Tuning a helical minibinder for a DUF1795 domain protein

The target is a DUF1795 domain-containing protein from Bradymonas sediminis, and the site chosen on it poses a mixed chemical problem. Greasy residues such as Ile45, Phe60, Ile62, Val89, Leu90 and Trp145 want to be covered by other greasy groups. Threaded among them are charges of both signs: Arg47, Arg54, Arg84 and Arg93 on one side of the ledger, Asp81, Glu92, Glu122 and Asp124 on the other. A binder has to bury the first kind without stranding the second.

Target sequence: MFGSLNCKSDPVDPDSLPAWTFQSPTAPYSVEVPGQWAQTPVEEINRFADLALRVEDQYFLIIIPQKLPQYEGVASPDALDLKRASVGVLKERVTEFNVEREGPLELNGQPALSVFASGVHEGDPVKYINTYTTHDSWGFQIIAWGPASNENGLVEATDKLLAGLQFKGVSAADGVEPGAQESADSE

The starting binder is a 64-residue minibinder that lays two helices against this surface, the second making most of the contacts.

Starting binder: VKLRLPEAEGFPPEELEAAKRYARRLKARGESPRMAELAYLAYFAFSDLEDMVRYFLRFFRRRR

A model of the two together, with the target as the first chain:
């Protein structure tokens, strides 16, 4: 009977929770959302976000898609100007805002830029993990934040969410699906 | 020289003006028109920043 008392607490592993899919109604993206993330009404957080998510009372994440008329007809807009613009606004508005590190990453076939930053809100230290990318004439700001004491958990939860992000017309999974393609060797 | 700064209904006029001032300031510092227009849109997306953070802080604050 010892093991049966612990069975109800087994689903603390976020990787064991079933994922769910968000399909943006307005912008050309979807997200396979890890089960630990719960959807929150966007109007309670940011009216420009398509998606607002939280992990209990610890981590928060929003996705802000914006159609960028400045990039119409641009073959491959990069995220650098979007990142500079977003970081500039945050520097203007957040007390003690500081970029701690930044660099490139890839989001399922899209080049992107990551920014790790800190700030202070009403005396509380907060960490930001912001990701910037573009697709066609759209810009995407993916803003994750939480208490500074939770940074490692925020990083891990954010990385798992970003791994499920997909943009229309760029999905390599349709042509080369990683898990299913490995079983295709049975020919 | 001319910046394209689309209006958005439903925003307080002071927030729209603040976003426009920020974009014009960037242009005056020598940033490209494209950069200034992107900054306007980014400022726009953060117009709810105070509410966004206050919503978050409700979960880490027990007192008023």
């Amino acid at each position: 009977m010892f093991g049966s008392l612990n069975c109800k607490s087994d689903p603390v592993d976020p990787d064991s929770l079933p994922a769910w899919t968000f399909q943006s109604p307005t912008a050309p993206y979807s997200v396979e959302v890890p089960g630990q993330w719960a959807q929150t009404p966007v109007e309670e957080i940011n009216r420009f976000a398509d998606l607002a998510l939280r992990v209990e009372d610890q981590y928060f994440l929003i996705i802000i898609p914006q159609k960028l008329p400045q990039y119409e007809g641009v073959a491959s807009p990069d995220a650098l100007d979007l990142k500079r613009a977003s970081v500039g606004v945050l520097k203007e508005r957040v007390t003690e805002f500081n970029v701690e590190r930044e660099g490139p990453l890839e989001l399922n076939g899209q080049p992107a830029l990551s920014v790790f930053a800190s700030g202070v809100h009403e005396g509380d230290p907060v960490k930001y993990i912001n990701t910037y990318t573009t697709h066609d004439s759209w810009g995407f700001q993916i803003i994750a934040w939480g208490p500074a004491s939770n940074e490692n958990g925020l990083v891990e939860a954010t990385d798992k969410l970003l791994a499920g992000l997909q943009f229309k017309g760029v999905s390599a999974a349709d042509g080369v699906e990683p898990g299913a393609q490995e079983s295709a060797d049975s020919e | 020289v001319k910046l394209r700064l689309p209006e958005a209904e439903g925003f307080p006029p002071e927030e729209l003006e603040a976003a426009k001032r920020y974009a014009r300031r960037l242009k005056a510092r020598g940033e490209s028109p494209r950069m200034a227009e992107l900054a306007y849109l980014a400022y726009f997306a953060f117009s709810d920043l105070e509410d966004m953070v206050r919503y978050f802080l409700r979960f880490f604050r027990r007192r008023r």

Structures and outcomes alike are computed: each effect described here rests on a structure prediction model's score for the interface, and nothing was measured.

The first trial took the starting design and made the mutation Ala39 to Val. Ala39 sits on the second helix, where its small side chain only grazed the target's Ala85 and Val89. If the binder is given this mutation, it will likely bind the target worse, so the starting design remained the best. The model did not settle on a dependable pose, so no new contacts can be described. One plausible reason is size: valine is bulkier, and there may be little spare room here.

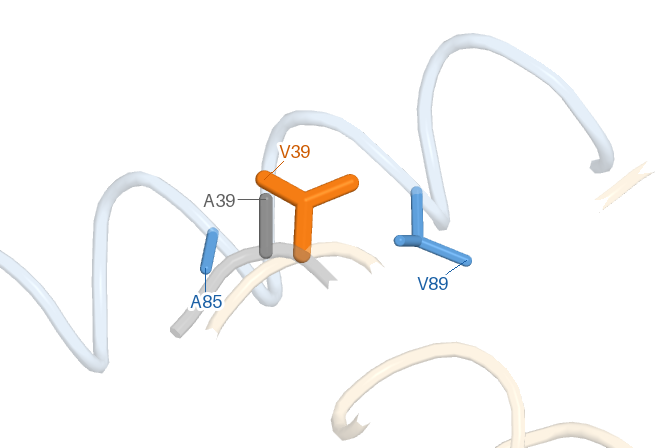
Ala39 to Val, with the old side chain in gray, the new one in orange and the target's Ala85 and Val89 in blue. Each close-up shows one of several predicted models, with close polar atoms joined by dashes; only those that persist from model to model count as bonds in the text.

The second trial made the mutation Tyr43 to Arg, also on the second helix. Tyr43 lay against the target's Val89 and Arg93. Basically, Tyr43 to Arg pushed predicted binding downward, and the mutation was dropped. Again the predicted pose was too uncertain to read contacts from. The likely trouble is charge, since arginine brings a positive group to a spot where the target already has Arg93.

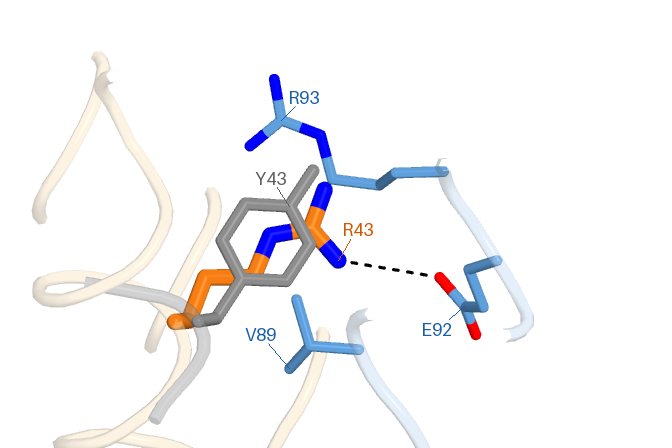
Tyr43 to Arg, shown with the target's Val89, Glu92 and Arg93.

The third trial combined two mutations on the second helix, Phe44 to Val and Val53 to Ile. Phe44 packed on the target's Phe48, and Val53 on its His121. Introducing the pair into the binder increased its predicted affinity for the target, and this double mutant became the best design so far. Val44 kept its contact with Phe48, while Ile53 touched both His121 and Trp145. The slightly larger Ile53 may cover more greasy surface, but the two mutations were never separated, so neither can claim the gain.

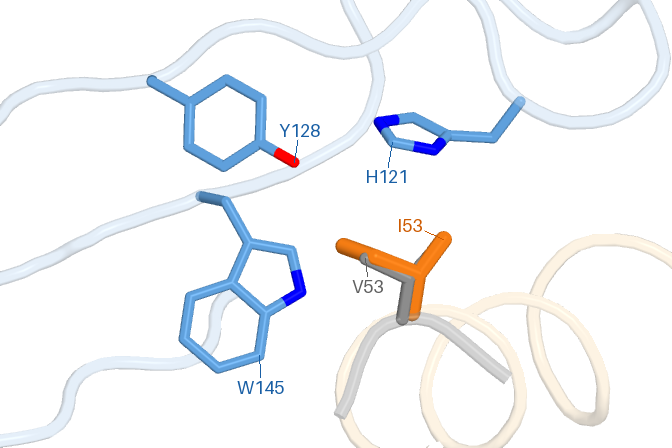
Val53 to Ile, shown with the target's His121, Tyr128 and Trp145.

The fourth trial made the mutation Leu38 to Lys. Leu38, on the second helix, packed against the target's Leu68, Tyr71 and Asp81. The binder was changed by this one mutation, and what followed for predicted binding was severe impairment, so it was not kept. The model offered no trustworthy placement for the variant. A reasonable inference is that swapping a greasy side chain for a charged one cost the packing on Leu68 and Tyr71, even with the acidic Asp81 close by.

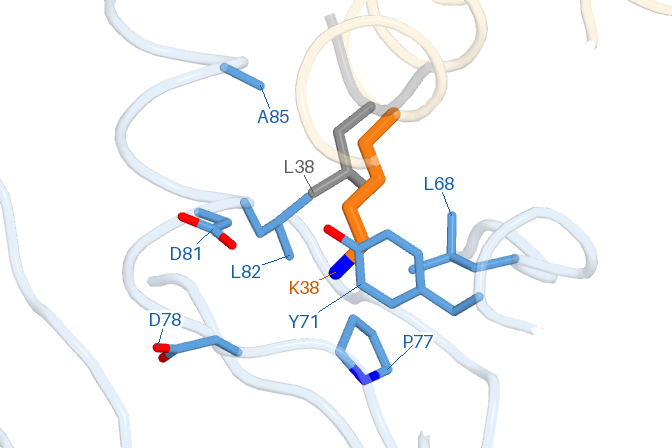
Leu38 to Lys, with the variant laid onto the earlier design's pose, beside the target's Leu68, Tyr71, Pro77, Asp78, Asp81, Leu82 and Ala85.

The fifth trial paired Glu15 to Asn, on the first helix, with Arg34 to Lys, at the start of the second. Glu15 formed a salt bridge with the target's Arg93, and Arg34 packed on its Tyr71. Given both mutations, the binder will likely bind the target no differently, and the best design so far stood. Asn15 had no lasting contact with the target, whereas Lys34 stayed on Tyr71 and formed a salt bridge with Asp81. Lysine keeps arginine's positive charge, which may be why position 34 coped, though a loss at one site could be hiding a gain at the other.

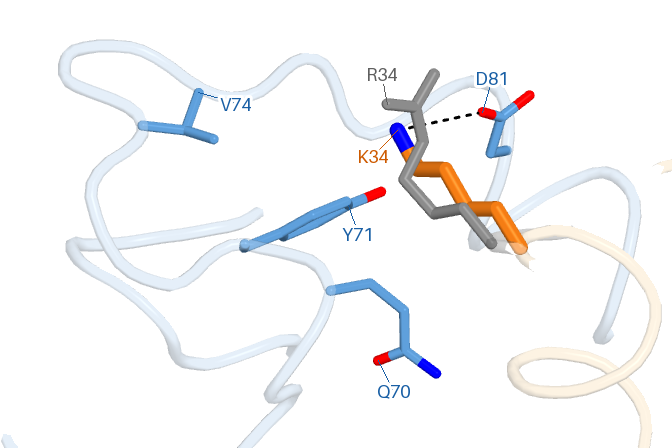
Arg34 to Lys, shown with the target's Gln70, Tyr71, Val74 and Asp81.

The sixth trial made the mutation Glu37 to Lys. On the second helix, Glu37 rested against the target's Gln70. Basically, Glu37 to Lys pushed predicted binding downward, and it was set aside. Lys37 leaned on Pro69 instead, and two contacts with the target's Arg84 disappeared: a salt bridge from the binder's Glu31 and packing from its Met35. Those losses may account for part of the drop, but the contacts do not show why a change at position 37 should cause them.

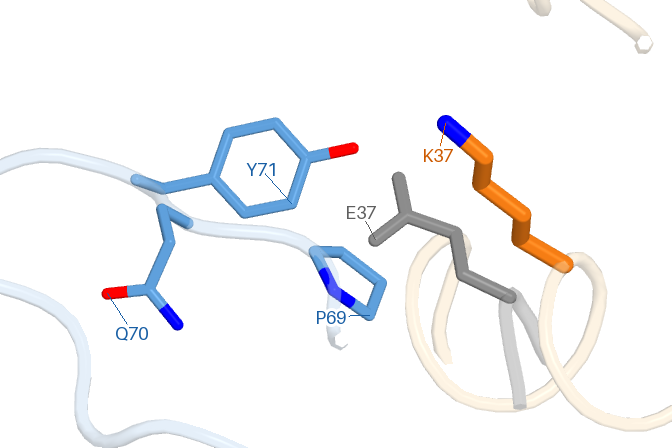
Glu37 to Lys, shown with the target's Pro69, Gln70 and Tyr71.

The seventh trial moved to the loop before the first helix, with the mutation Phe11 to Ile. Phe11 packed on the target's Phe48. Introducing isoleucine here increased the binder's predicted affinity for the target, and the mutation joined the best design so far. Ile11 touched both Arg47 and Phe48. Isoleucine is smaller but still greasy, so it may simply fit this corner better while keeping the contact with Phe48.

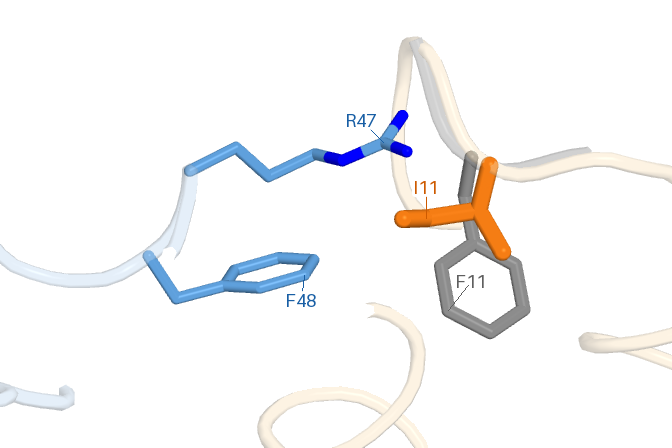
Phe11 to Ile, shown with the target's Arg47 and Phe48.

The eighth trial made the mutation Lys2 to Arg, near the beginning of the chain, where Lys2 had no lasting contact with the target. The binder was changed by this mutation, and what followed for predicted binding was no net effect, so the design was not updated. Arg2 found no stable partner either. Swapping one positive side chain for another, away from any steady contact, would be expected to matter little.

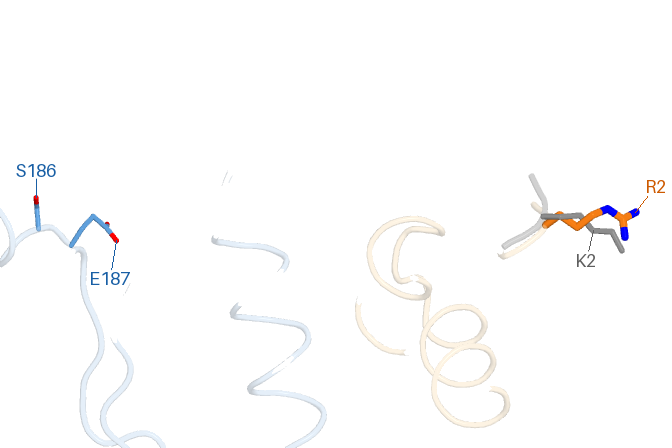
Lys2 to Arg, shown with the target's Ser186 and Glu187.

The ninth trial returned to position 15 with the mutation Glu15 to Lys. In the best design so far, Glu15 still had its salt bridge with the target's Arg93. If the binder is given this mutation, it will likely bind the target better, and Lys15 was carried forward. The new side chain made no lasting contact, although the binder's Leu49 now packed on Arg93. The contacts do not explain the gain; they suggest only that the lost salt bridge was not essential.

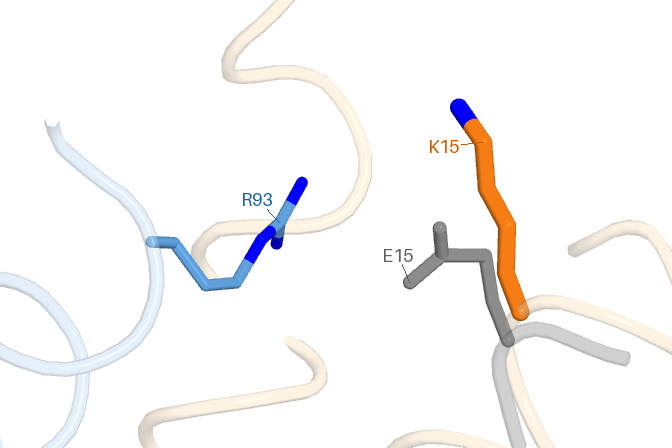
Glu15 to Lys, shown with the target's Arg93.

The tenth trial made two mutations on the second helix, Leu41 to Asp and Asp48 to Ala. Leu41 packed on the target's Pro69, and its backbone hydrogen-bonded to Gln66. Asp48 packed on Asn46 and Arg47, and its side chain formed both a salt bridge with Arg47 and a hydrogen bond to that residue's backbone. Basically, the pair pushed predicted binding sharply downward, and neither was kept. Asp41 was left with only marginal contact, and Ala48 touched just Asn46. Losing a greasy contact and a charge pair together fits the result, but the trial cannot divide the blame.

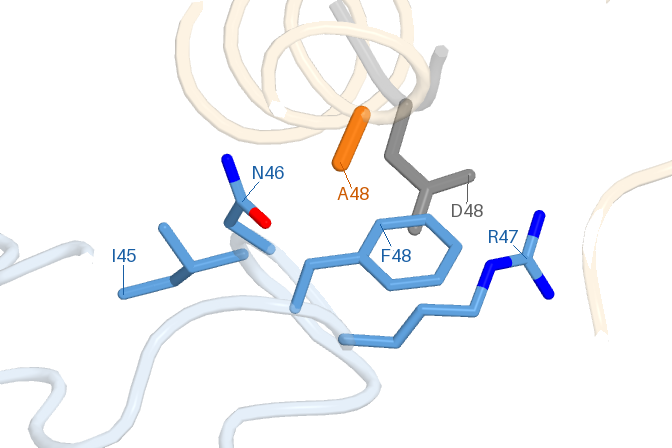
Asp48 to Ala, shown with the target's Ile45, Asn46, Arg47 and Phe48.

The eleventh trial made the mutation Tyr22 to Lys on the first helix. Tyr22 packed on the target's Val89 and Glu92, while its side chain hydrogen-bonded to the backbone of Gly88 and Val89. Introducing lysine decreased the binder's predicted affinity for the target, so Tyr22 stayed. Lys22 gained a salt bridge with Glu92, but the binder's Arg25 lost its own to the same residue. The new charge pair probably did not make up for tyrosine's packing and hydrogen bonds.

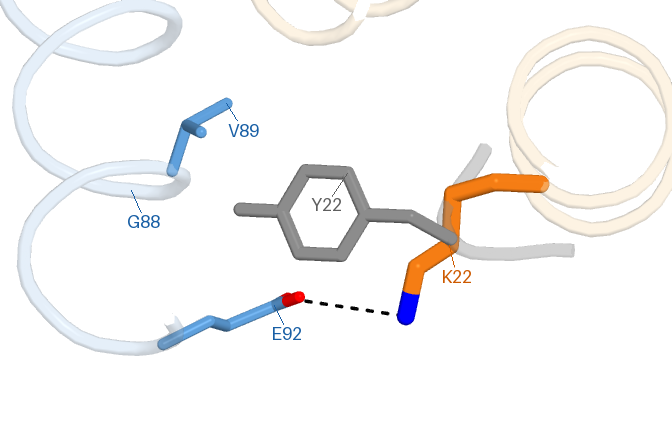
Tyr22 to Lys, shown with the target's Gly88, Val89 and Glu92.

The twelfth trial made the mutation Phe60 to Met, near the far end of the second helix, where Phe60 packed on the target's Asp124. The binder was changed by this mutation, and what followed for predicted binding was no net effect, so Phe60 was retained. Met60 still touched Asp124 and also reached Pro147. Both side chains are large and greasy, which may be all this position asks for.

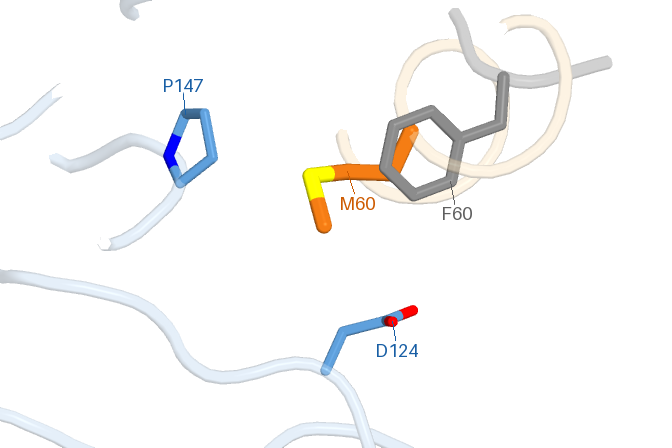
Phe60 to Met, with the old binder laid onto the new pose, beside the target's Asp124 and Pro147.

The thirteenth trial combined Tyr22 to His with Ala39 to Ile. Tyr22 had the packing and hydrogen bonds just described, and Ala39 still only brushed Ala85 and Val89. Given both mutations, the binder will likely bind the target worse, and the best design so far was unchanged. His22 held no lasting contact, while Ile39 did pack on Ala85. The loss of tyrosine's contacts is a likely contributor, though the share due to Ile39 is unknown.

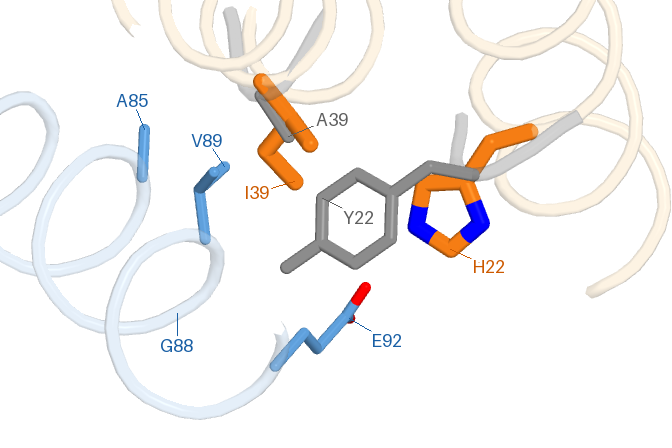
Tyr22 to His and Ala39 to Ile, shown with the target's Ala85, Gly88, Val89 and Glu92.

The fourteenth trial repeated Tyr43 to Arg, this time in the improved background, where Tyr43 still packed on Val89 and Arg93. Basically, the mutation pushed predicted binding downward here too, and it was rejected. This time the contacts could be read: Arg43 packed on Val89 and formed a salt bridge with Glu92, but it also sat close to Arg93. Repulsion between the two positive charges may have offset the new pairing.

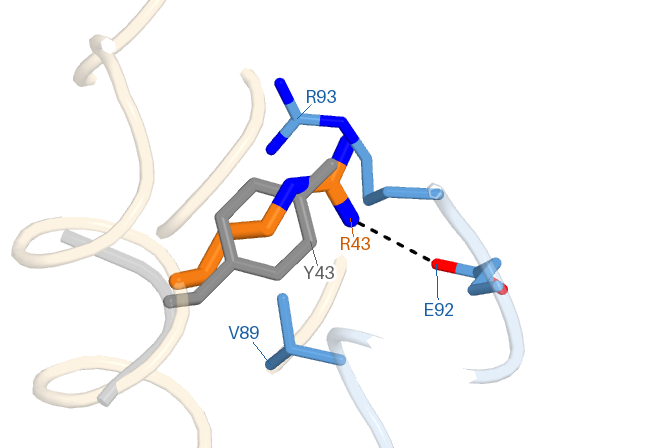
Tyr43 to Arg in the later background, shown with the target's Val89, Glu92 and Arg93.

The fifteenth trial made the mutation Asp51 to Glu on the second helix, where Asp51 only skimmed the target's Glu44 and Ile45. Introducing glutamate left the binder's predicted affinity for the target unchanged, and Asp51 was kept. Glu51 had no more than a light touch on Ile45. The charge was the same and the contact slight in both cases, so a neutral result is unsurprising.

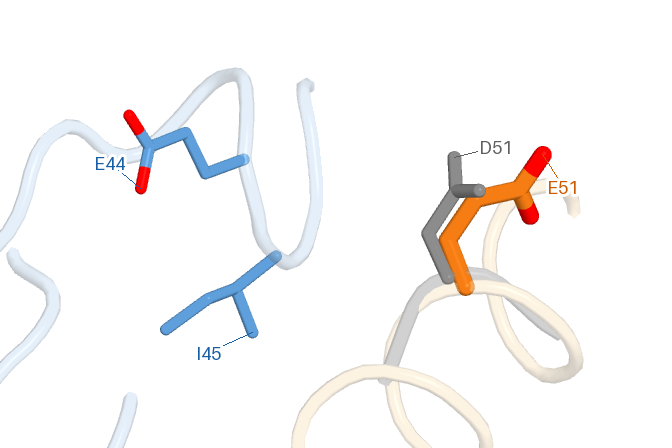
Asp51 to Glu, shown with the target's Glu44 and Ile45.

That was the last trial, and the overall best is the design from the ninth. It differs from the start by Phe11 to Ile, Glu15 to Lys, Phe44 to Val and Val53 to Ile, and its predicted binding is far better than the starting design's.

Final binder: VKLRLPEAEGIPPEKLEAAKRYARRLKARGESPRMAELAYLAYVAFSDLEDMIRYFLRFFRRRR

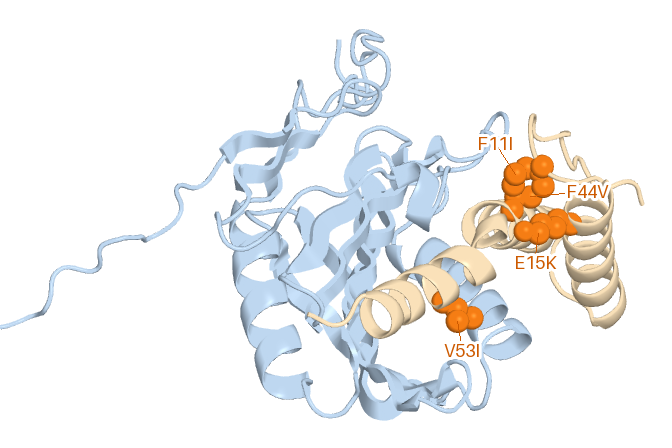
The whole final complex, with the target in pale blue, the binder in pale orange and the side chains that differ from the start as orange spheres.

What does this target seem to want from a binder? The predictions favor a greasy second helix, with Leu38 near Asp81 and Ala85, Phe46 on Val89 and Leu90, and Met52 on Ile45, Ile62 and Trp145. Of these, only Leu38 was tested, and lysine there was very costly. Tyrosine is favored at 43, where arginine lost twice, and at 22, where lysine lost alone and histidine lost alongside another mutation. Isoleucine suits position 11, against Phe48. Val44 and Ile53 work as a pair, with their separate merits unknown.

Charge needs care. Asp48 pairs with the target's Arg47 and is best kept, though its removal was tested only together with the loss of Leu41. A positive side chain suits position 34, near Asp81, but is better avoided at 37 and 43. Position 15 is a caution against counting salt bridges: lysine was favored there even though glutamate had the visible partner. Position 39 is best left small, since valine lost there, and isoleucine was in a losing pair. Positions 2, 51 and 60 tolerated close chemical substitutes, so they look like less promising places to seek large gains through similar swaps.